# Design review: a minibinder against a bacterial toxin

Target, a bacterial toxin (possibly a single domain): MTRKIRFTRNARKHKIGQTHALFVIENNEPLRMPGLLDCESKLLWIGVDDRGLELEIMGIESADEIFLIHVMPTAFIKRGRDEY

Starting binder: GPPPSLFAHLSDHEIAIFTYNALDRRGNPLIRRKFEELLETASPAVRRIIERVTREKEAEAAQ

Predicted starting complex, target first:
Amino acid sequence: MTRKIRFTRNARKHKIGQTHALFVIENNEPLRMPGLLDCESKLLWIGVDDRGLELEIMGIESADEIFLIHVMPTAFIKRGRDEY
Amino acid sequence: GPPPSLFAHLSDHEIAIFTYNALDRRGNPLIRRKFEELLETASPAVRRIIERVTREKEAEAAQ
Repeated sequence: MTRKIRFTRNARKHKIGQTHALFVIENNEPLRMPGLLDCESKLLWIGVDDRGLELEIMGIESADEIFLIHVMPTAFIKRGRDEY
Repeated sequence: GPPPSLFAHLSDHEIAIFTYNALDRRGNPLIRRKFEELLETASPAVRRIIERVTREKEAEAAQ
């Protein structure tokens, strides 16, 4: 059940700490996009992390591992990202 | 080139699957907002895919 999650260089590009990304992953159901032969399914999480920041996260599911290839704040916060 | 976005990682086929699943989760405001972003930035070809999937979902719900 528990899968190993690994962060690729692309996923670390936006400097989001691993604990914040894992919080979103553990608290949101992924949208699954199956690949050919089911060996390269993509998983998408969109959710709020433990600090209240909205993150978008994409991973590639391979066997018992998930390789995160995209982790960043949602770029889409209305004109003023600082609004509440 | 444009900044990397979530959708830059997806093929046209995967966008169709995303659309199908996002429509099931429209009650989630974060997913709905991301889907609206896709609609705003979609090329004509991608928009056609989205429209087809949306039509299929609506037909499915009417059964």

All structures and binding effects below were predicted rather than measured, and experiments could show otherwise.

## Round 1: Positions 21 and 34

Two binder substitutions came together, N to L at position 21 and K to E at position 34. N21, in helix 1, had rested on target L31, while K34, in helix 2, had lain against target I46 and formed a salt bridge with target E56.

The pair was computed to be strongly unfavorable, and the starting design remained the baseline. No reliable pose emerged. Repulsion between the new glutamate and target E56 was plausible, but this round could not separate the two substitutions.

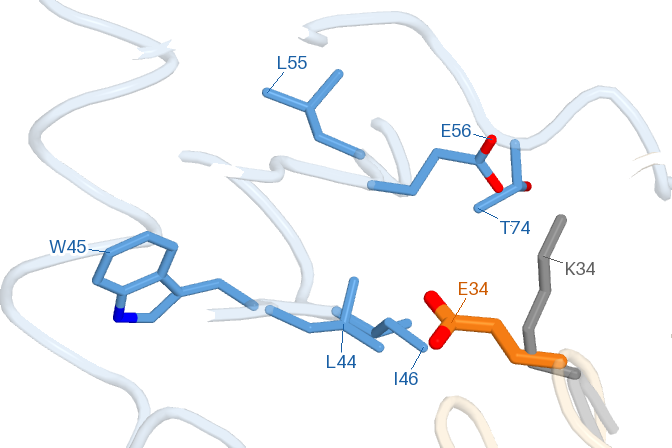
K to E at position 34, overlaid on the earlier pose, with the old side chain gray, the new one orange and target residues, including I46 and E56, blue. Throughout, dashed lines are the polar contacts of just the one model drawn; the text goes by what most predictions agree on, which may be fewer bonds.

## Round 2: Position 34

The binder lysine that touched target I46 and E56 was changed alone, K to W at position 34. The prediction was strongly unfavorable, and lysine stayed. The binder could not be placed with confidence. Tryptophan cannot form a salt bridge, and its bulk may have added to the cost.

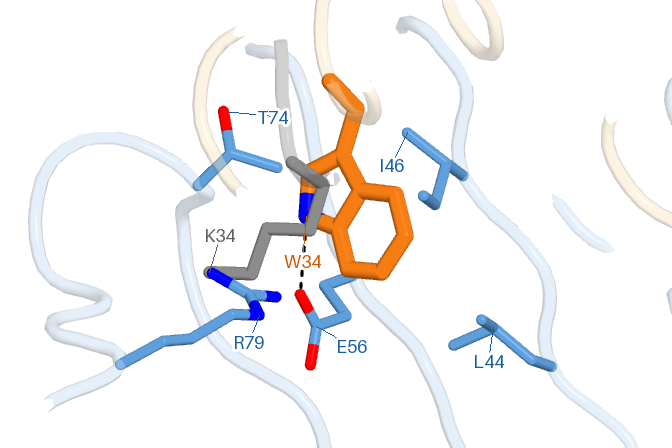
K to W at position 34, with target I46, E56 and T74.

## Round 3: Position 34

K to M at position 34 again replaced the binder's partner for target I46 and E56. This too was computed to be highly unfavorable, yielded no dependable pose and was dropped. Methionine resembles lysine in shape but is uncharged, so the missing positive charge was the likeliest common cause at this position.

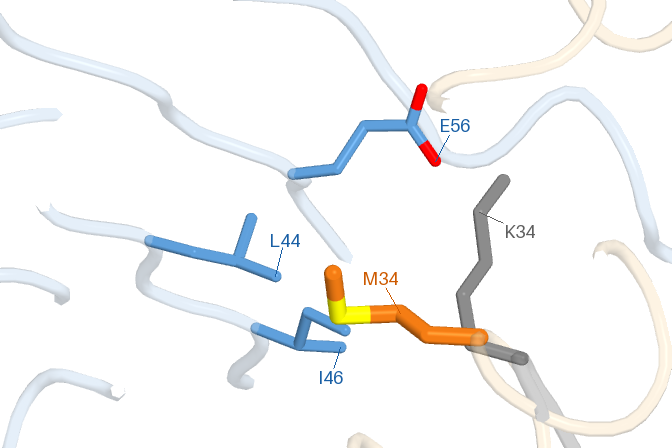
K to M at position 34, overlaid on the earlier pose beside target L44, I46 and E56.

## Round 4: Position 25

The loop between the binder's first two helices received R to Y at position 25. R25 had touched target L31 and hydrogen-bonded to the backbone of target E29.

Computed to be favorable, this variant became the baseline. Y25 itself made no consistent contact. Elsewhere, binder H13 gained a hydrogen bond to the backbone of target P34, binder I31 met target I46, and binder F18 left target L31. The benefit may have come indirectly, from a shift in how the helices sat.

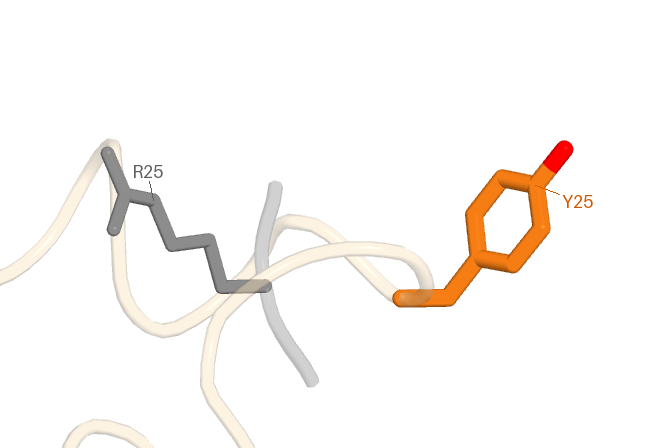
R to Y at position 25, with the old binder overlaid on the new pose and no target residue near enough to draw.

## Round 5: Position 14

E to R at position 14 reversed a charge in binder helix 1, where the glutamate had touched target M33 and formed a salt bridge with target K42. The computed effect was strongly unfavorable, so the baseline stood. No trustworthy pose was found, probably because an attraction to target K42 had become a repulsion.

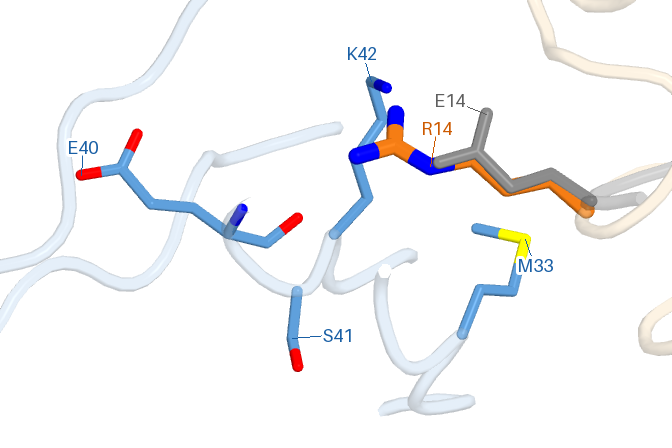
E to R at position 14, overlaid on the earlier pose near target M33 and K42.

## Round 6: Position 37

In binder helix 2, E to S at position 37 shortened a side chain that had only grazed target T74. The prediction was essentially unchanged, and glutamate was retained. Serine found no lasting partner, which suggested that neither residue contributed much in this pose.

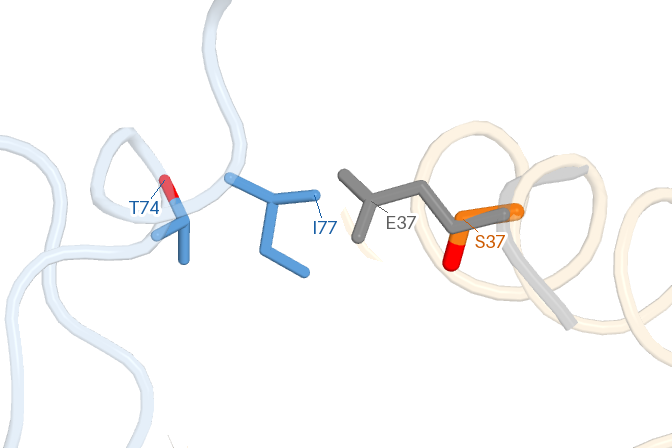
E to S at position 37, with target T74 and I77.

## Round 7: Positions 3 and 9

The binder's N-terminal loop took P to G at position 3 and H to Y at position 9. P3 had lacked any regular contact, whereas H9 had nestled against target M58, I69 and H70, hydrogen-bonding to the last.

Together they were computed to be favorable, and both entered the baseline. Y9 hydrogen-bonded to target N10 while staying against M58 and H70, and G3 brushed target H14 and M72. Binder L6 left target H70 but gained a backbone hydrogen bond to target E56. Tyrosine's longer reach or glycine's flexibility could have helped, but neither was tested alone.

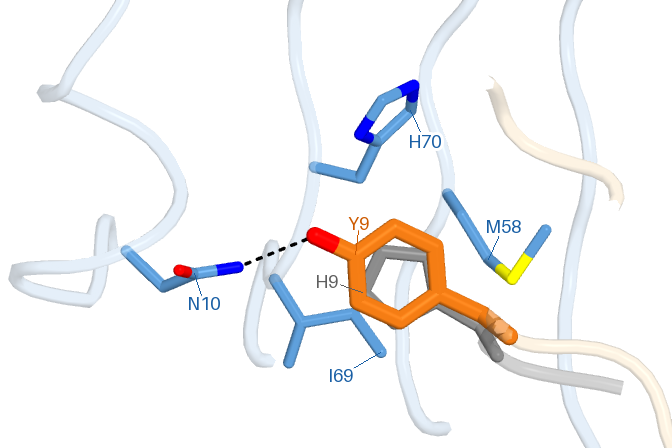
H to Y at position 9, with target N10, M58, I69 and H70.

## Round 8: Positions 6 and 34

This round combined L to F at position 6 with K to R at position 34. Binder L6 had sat among target L44, I46, E56 and M58, its backbone bonded to E56. Binder K34 had touched target I46, paired with E56 and hydrogen-bonded to the backbone of T74.

The combination was computed to be roughly neutral and was not adopted. R34 preserved the lysine's interactions and also leaned on target T74, consistent with a need for positive charge. F6 kept the leucine's contacts except target I46, and binder Y9 traded target M58 for I69.

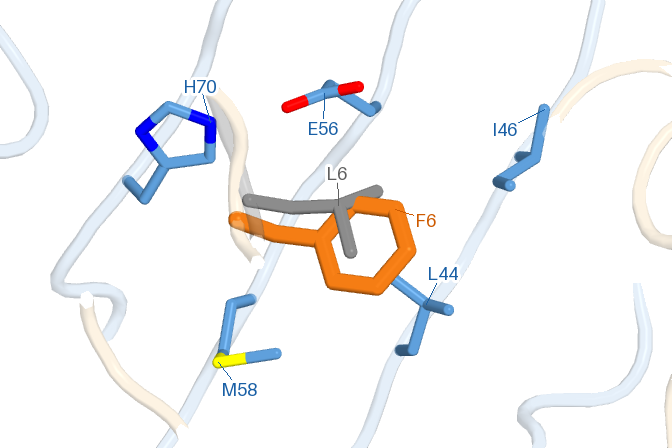
L to F at position 6, with target L44, I46, E56 and M58.

## Round 9: Position 6

L to F at position 6 was next made alone, at the binder loop's contact with target L44, I46, E56 and M58. It came out unfavorable in the computation, and leucine stayed.

The ring kept those partners and added target H70, but binder L10 lost target M58 and binder I31 lost target I46. The larger side chain may have displaced its neighbors. By comparison, R34 might have offset this cost in round 8.

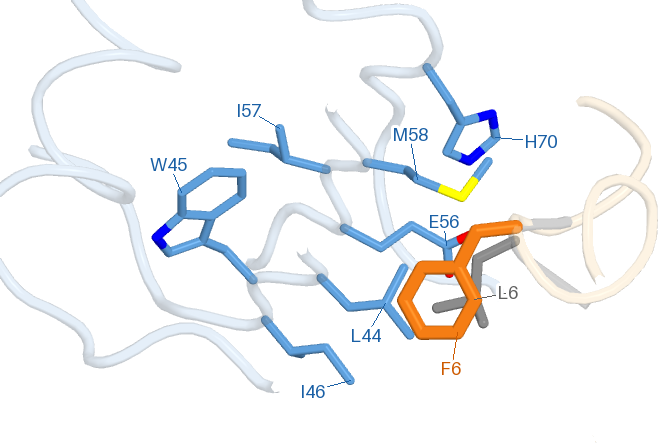
L to F at position 6, among target L44, I46, E56, M58 and H70.

## Round 10: Position 5

S to Q at position 5 lengthened a binder loop residue that had lightly touched target E56, H70 and M72. The result was computed to be strongly unfavorable, leaving the baseline as it was.

Q5 settled on target M72, and binder Y9 gained contacts with target K42 and I69. However, binder L6 lost its backbone bond to target E56, and binder H13 lost its hold on target P34 and L36. Accommodating glutamine seemed to disturb interactions well beyond the site.

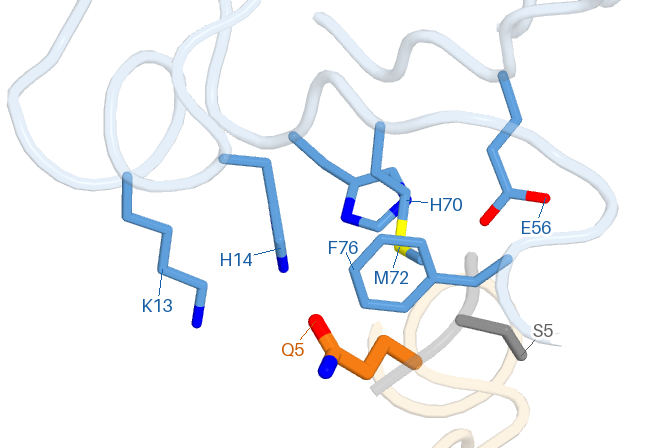
S to Q at position 5, with target E56, H70 and M72.

## Round 11: Position 14

E to R at position 14 was repeated on the newer baseline, where binder E14 still touched target M33 and paired with target K42. Again the prediction was heavily unfavorable, with no reliable pose, and the substitution was discarded. The altered loop had apparently not made this charge reversal tolerable.

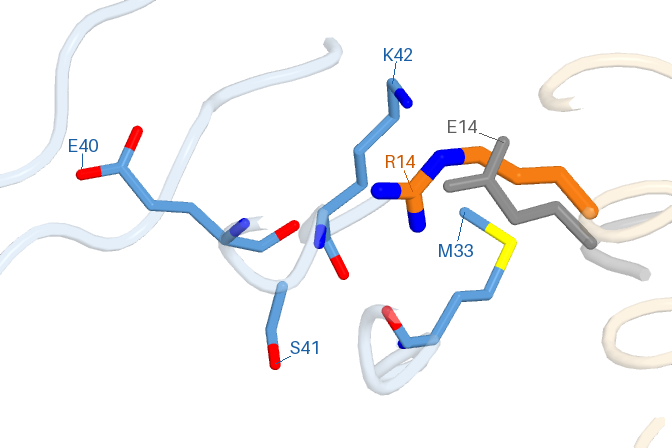
E to R at position 14, superimposed on the earlier pose with target M33 and K42.

## Round 12: Position 21

N to L at position 21 was tried alone, at the binder's contact with target L31. It was computed to be strongly unfavorable and was not kept. The model gave no convincing pose, and the old contact did not explain why, since two leucines would ordinarily pack well. This substitution could therefore have contributed to the result of round 1.

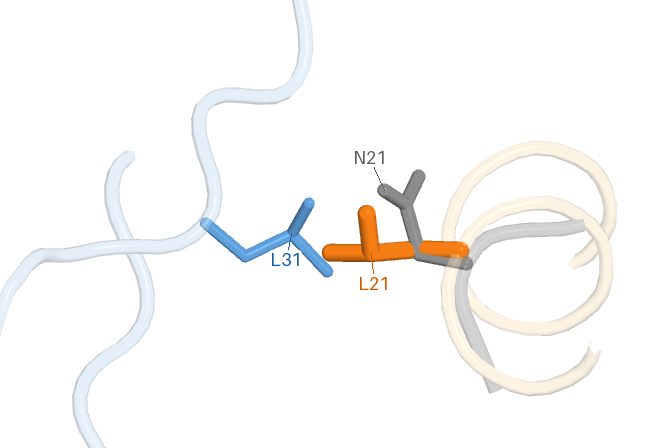
N to L at position 21, overlaid on the earlier pose beside target L31.

## Round 13: Positions 2 and 37

P to N at position 2 accompanied E to F at position 37. Binder P2 had made no stable contact, and binder E37 had only skimmed target T74. The computation rated the pair highly unfavorable, and neither was carried forward. The pose became uncertain, which the sparse original contacts did not explain, and either substitution could have been responsible.

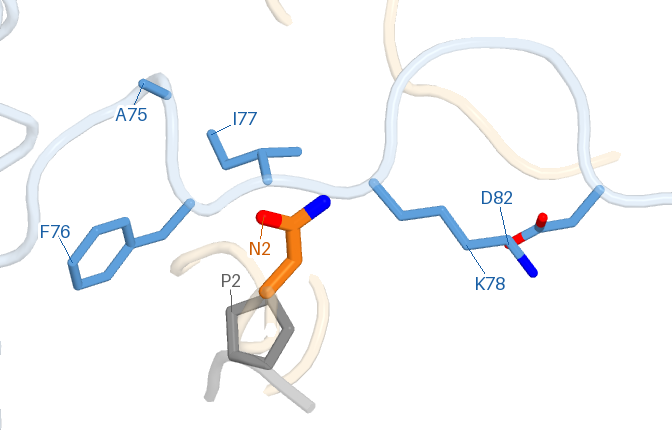
P to N at position 2, with target F76, I77 and K78.

## Round 14: Position 5

S to G at position 5 removed the binder side chain that had grazed target E56, H70 and M72. This was computed to be strongly favorable and set a new baseline.

Binder G5 and G3 both formed backbone-to-backbone hydrogen bonds with target R79, and binder P2 came to rest on target I77 and K78. Glycine's small size and conformational freedom probably let the two backbones approach, an explanation that also fit the poor result with the larger glutamine.

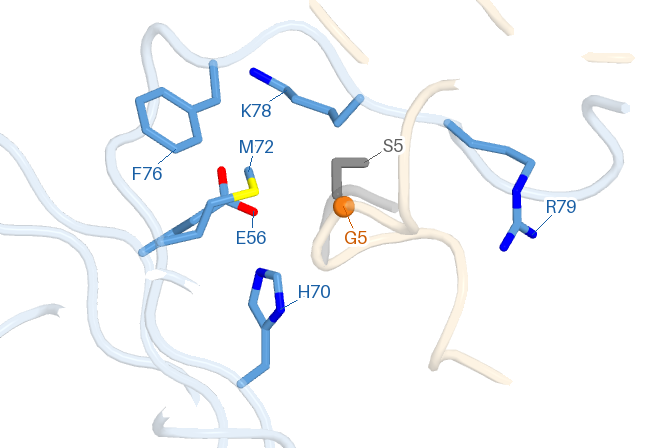
S to G at position 5, with target E56, M72, K78 and R79.

## Round 15: Position 6

L to F at position 6 returned, now beside binder G5. The leucine had contacted target L44, E56 and M58, with a backbone bond to E56. A strongly unfavorable effect was computed, so leucine remained.

F6 kept those contacts, binder I17 gained target P34, and binder K34 no longer lay near the like-charged target K78. Yet binder G3 lost its backbone bond to target R79, suggesting again that extra bulk here disrupted contacts elsewhere.

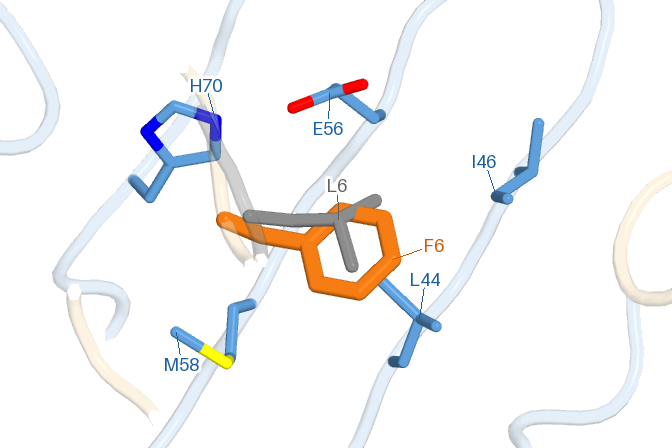
L to F at position 6, beside target L44, E56 and M58.

## Round 16: Position 31

I to E at position 31 replaced a residue in binder helix 2 that had rested against target I46. The substitution was computed to be very unfavorable and was rejected. No credible pose remained, likely because burying a carboxylate against a hydrophobic side chain is costly.

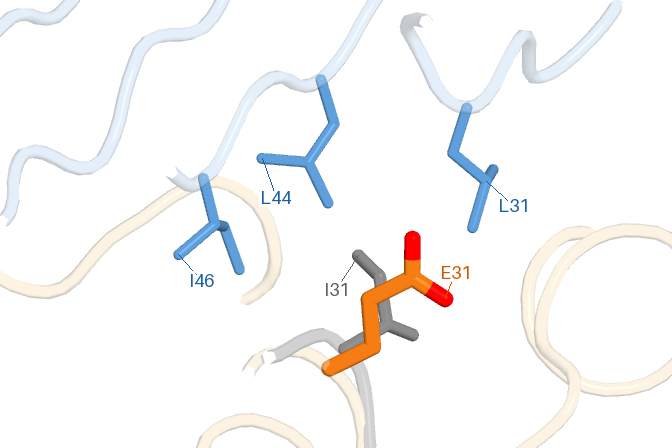
I to E at position 31, overlaid on the earlier pose with target L31, L44 and I46.

## The resulting design

The best design came from round 14: GPGPGLFAYLSDHEIAIFTYNALDYRGNPLIRRKFEELLETASPAVRRIIERVTREKEAEAAQ

It carried P to G at position 3, S to G at position 5, H to Y at position 9 and R to Y at position 25. It was computed to be far more favorable than the start, with a confidently predicted interface.

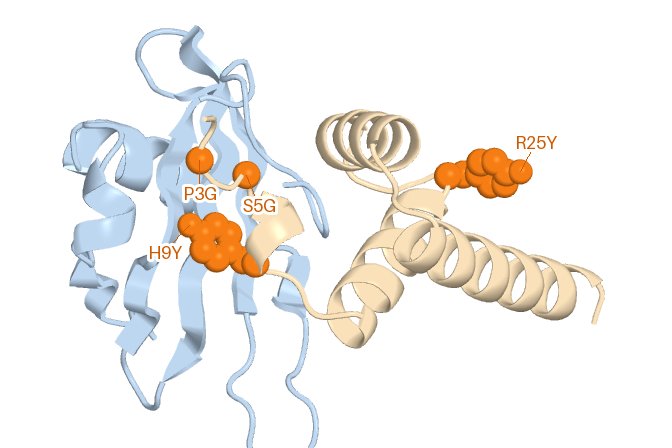
The final complex, with the target pale blue, the binder pale orange and side chains that differ from the start as orange spheres.

## What this target wants from a binder

The predictions favored hydrophobic cover for target M33, L44, I46 and M58, supplied by binder L6, Y9, L10, I17, F18, L30 and I31. They also favored complementary charges, with an acidic residue at binder position 14 facing target K42 and a basic one at position 34 facing target E56. Glycine at binder position 5 gave the largest predicted gain, apparently by allowing backbone pairing with target R79. Binder Y25 was favored without a steady contact, and G3 and Y9 were supported only as a pair.

The binder substitutions to avoid, by these predictions, were charge reversal at position 14, loss of positive charge at 34, an acid at 31 and leucine at 21. In the N-terminal loop, glutamine at 5 and phenylalanine alone at 6 were also disfavored, each making contacts of its own while others were lost.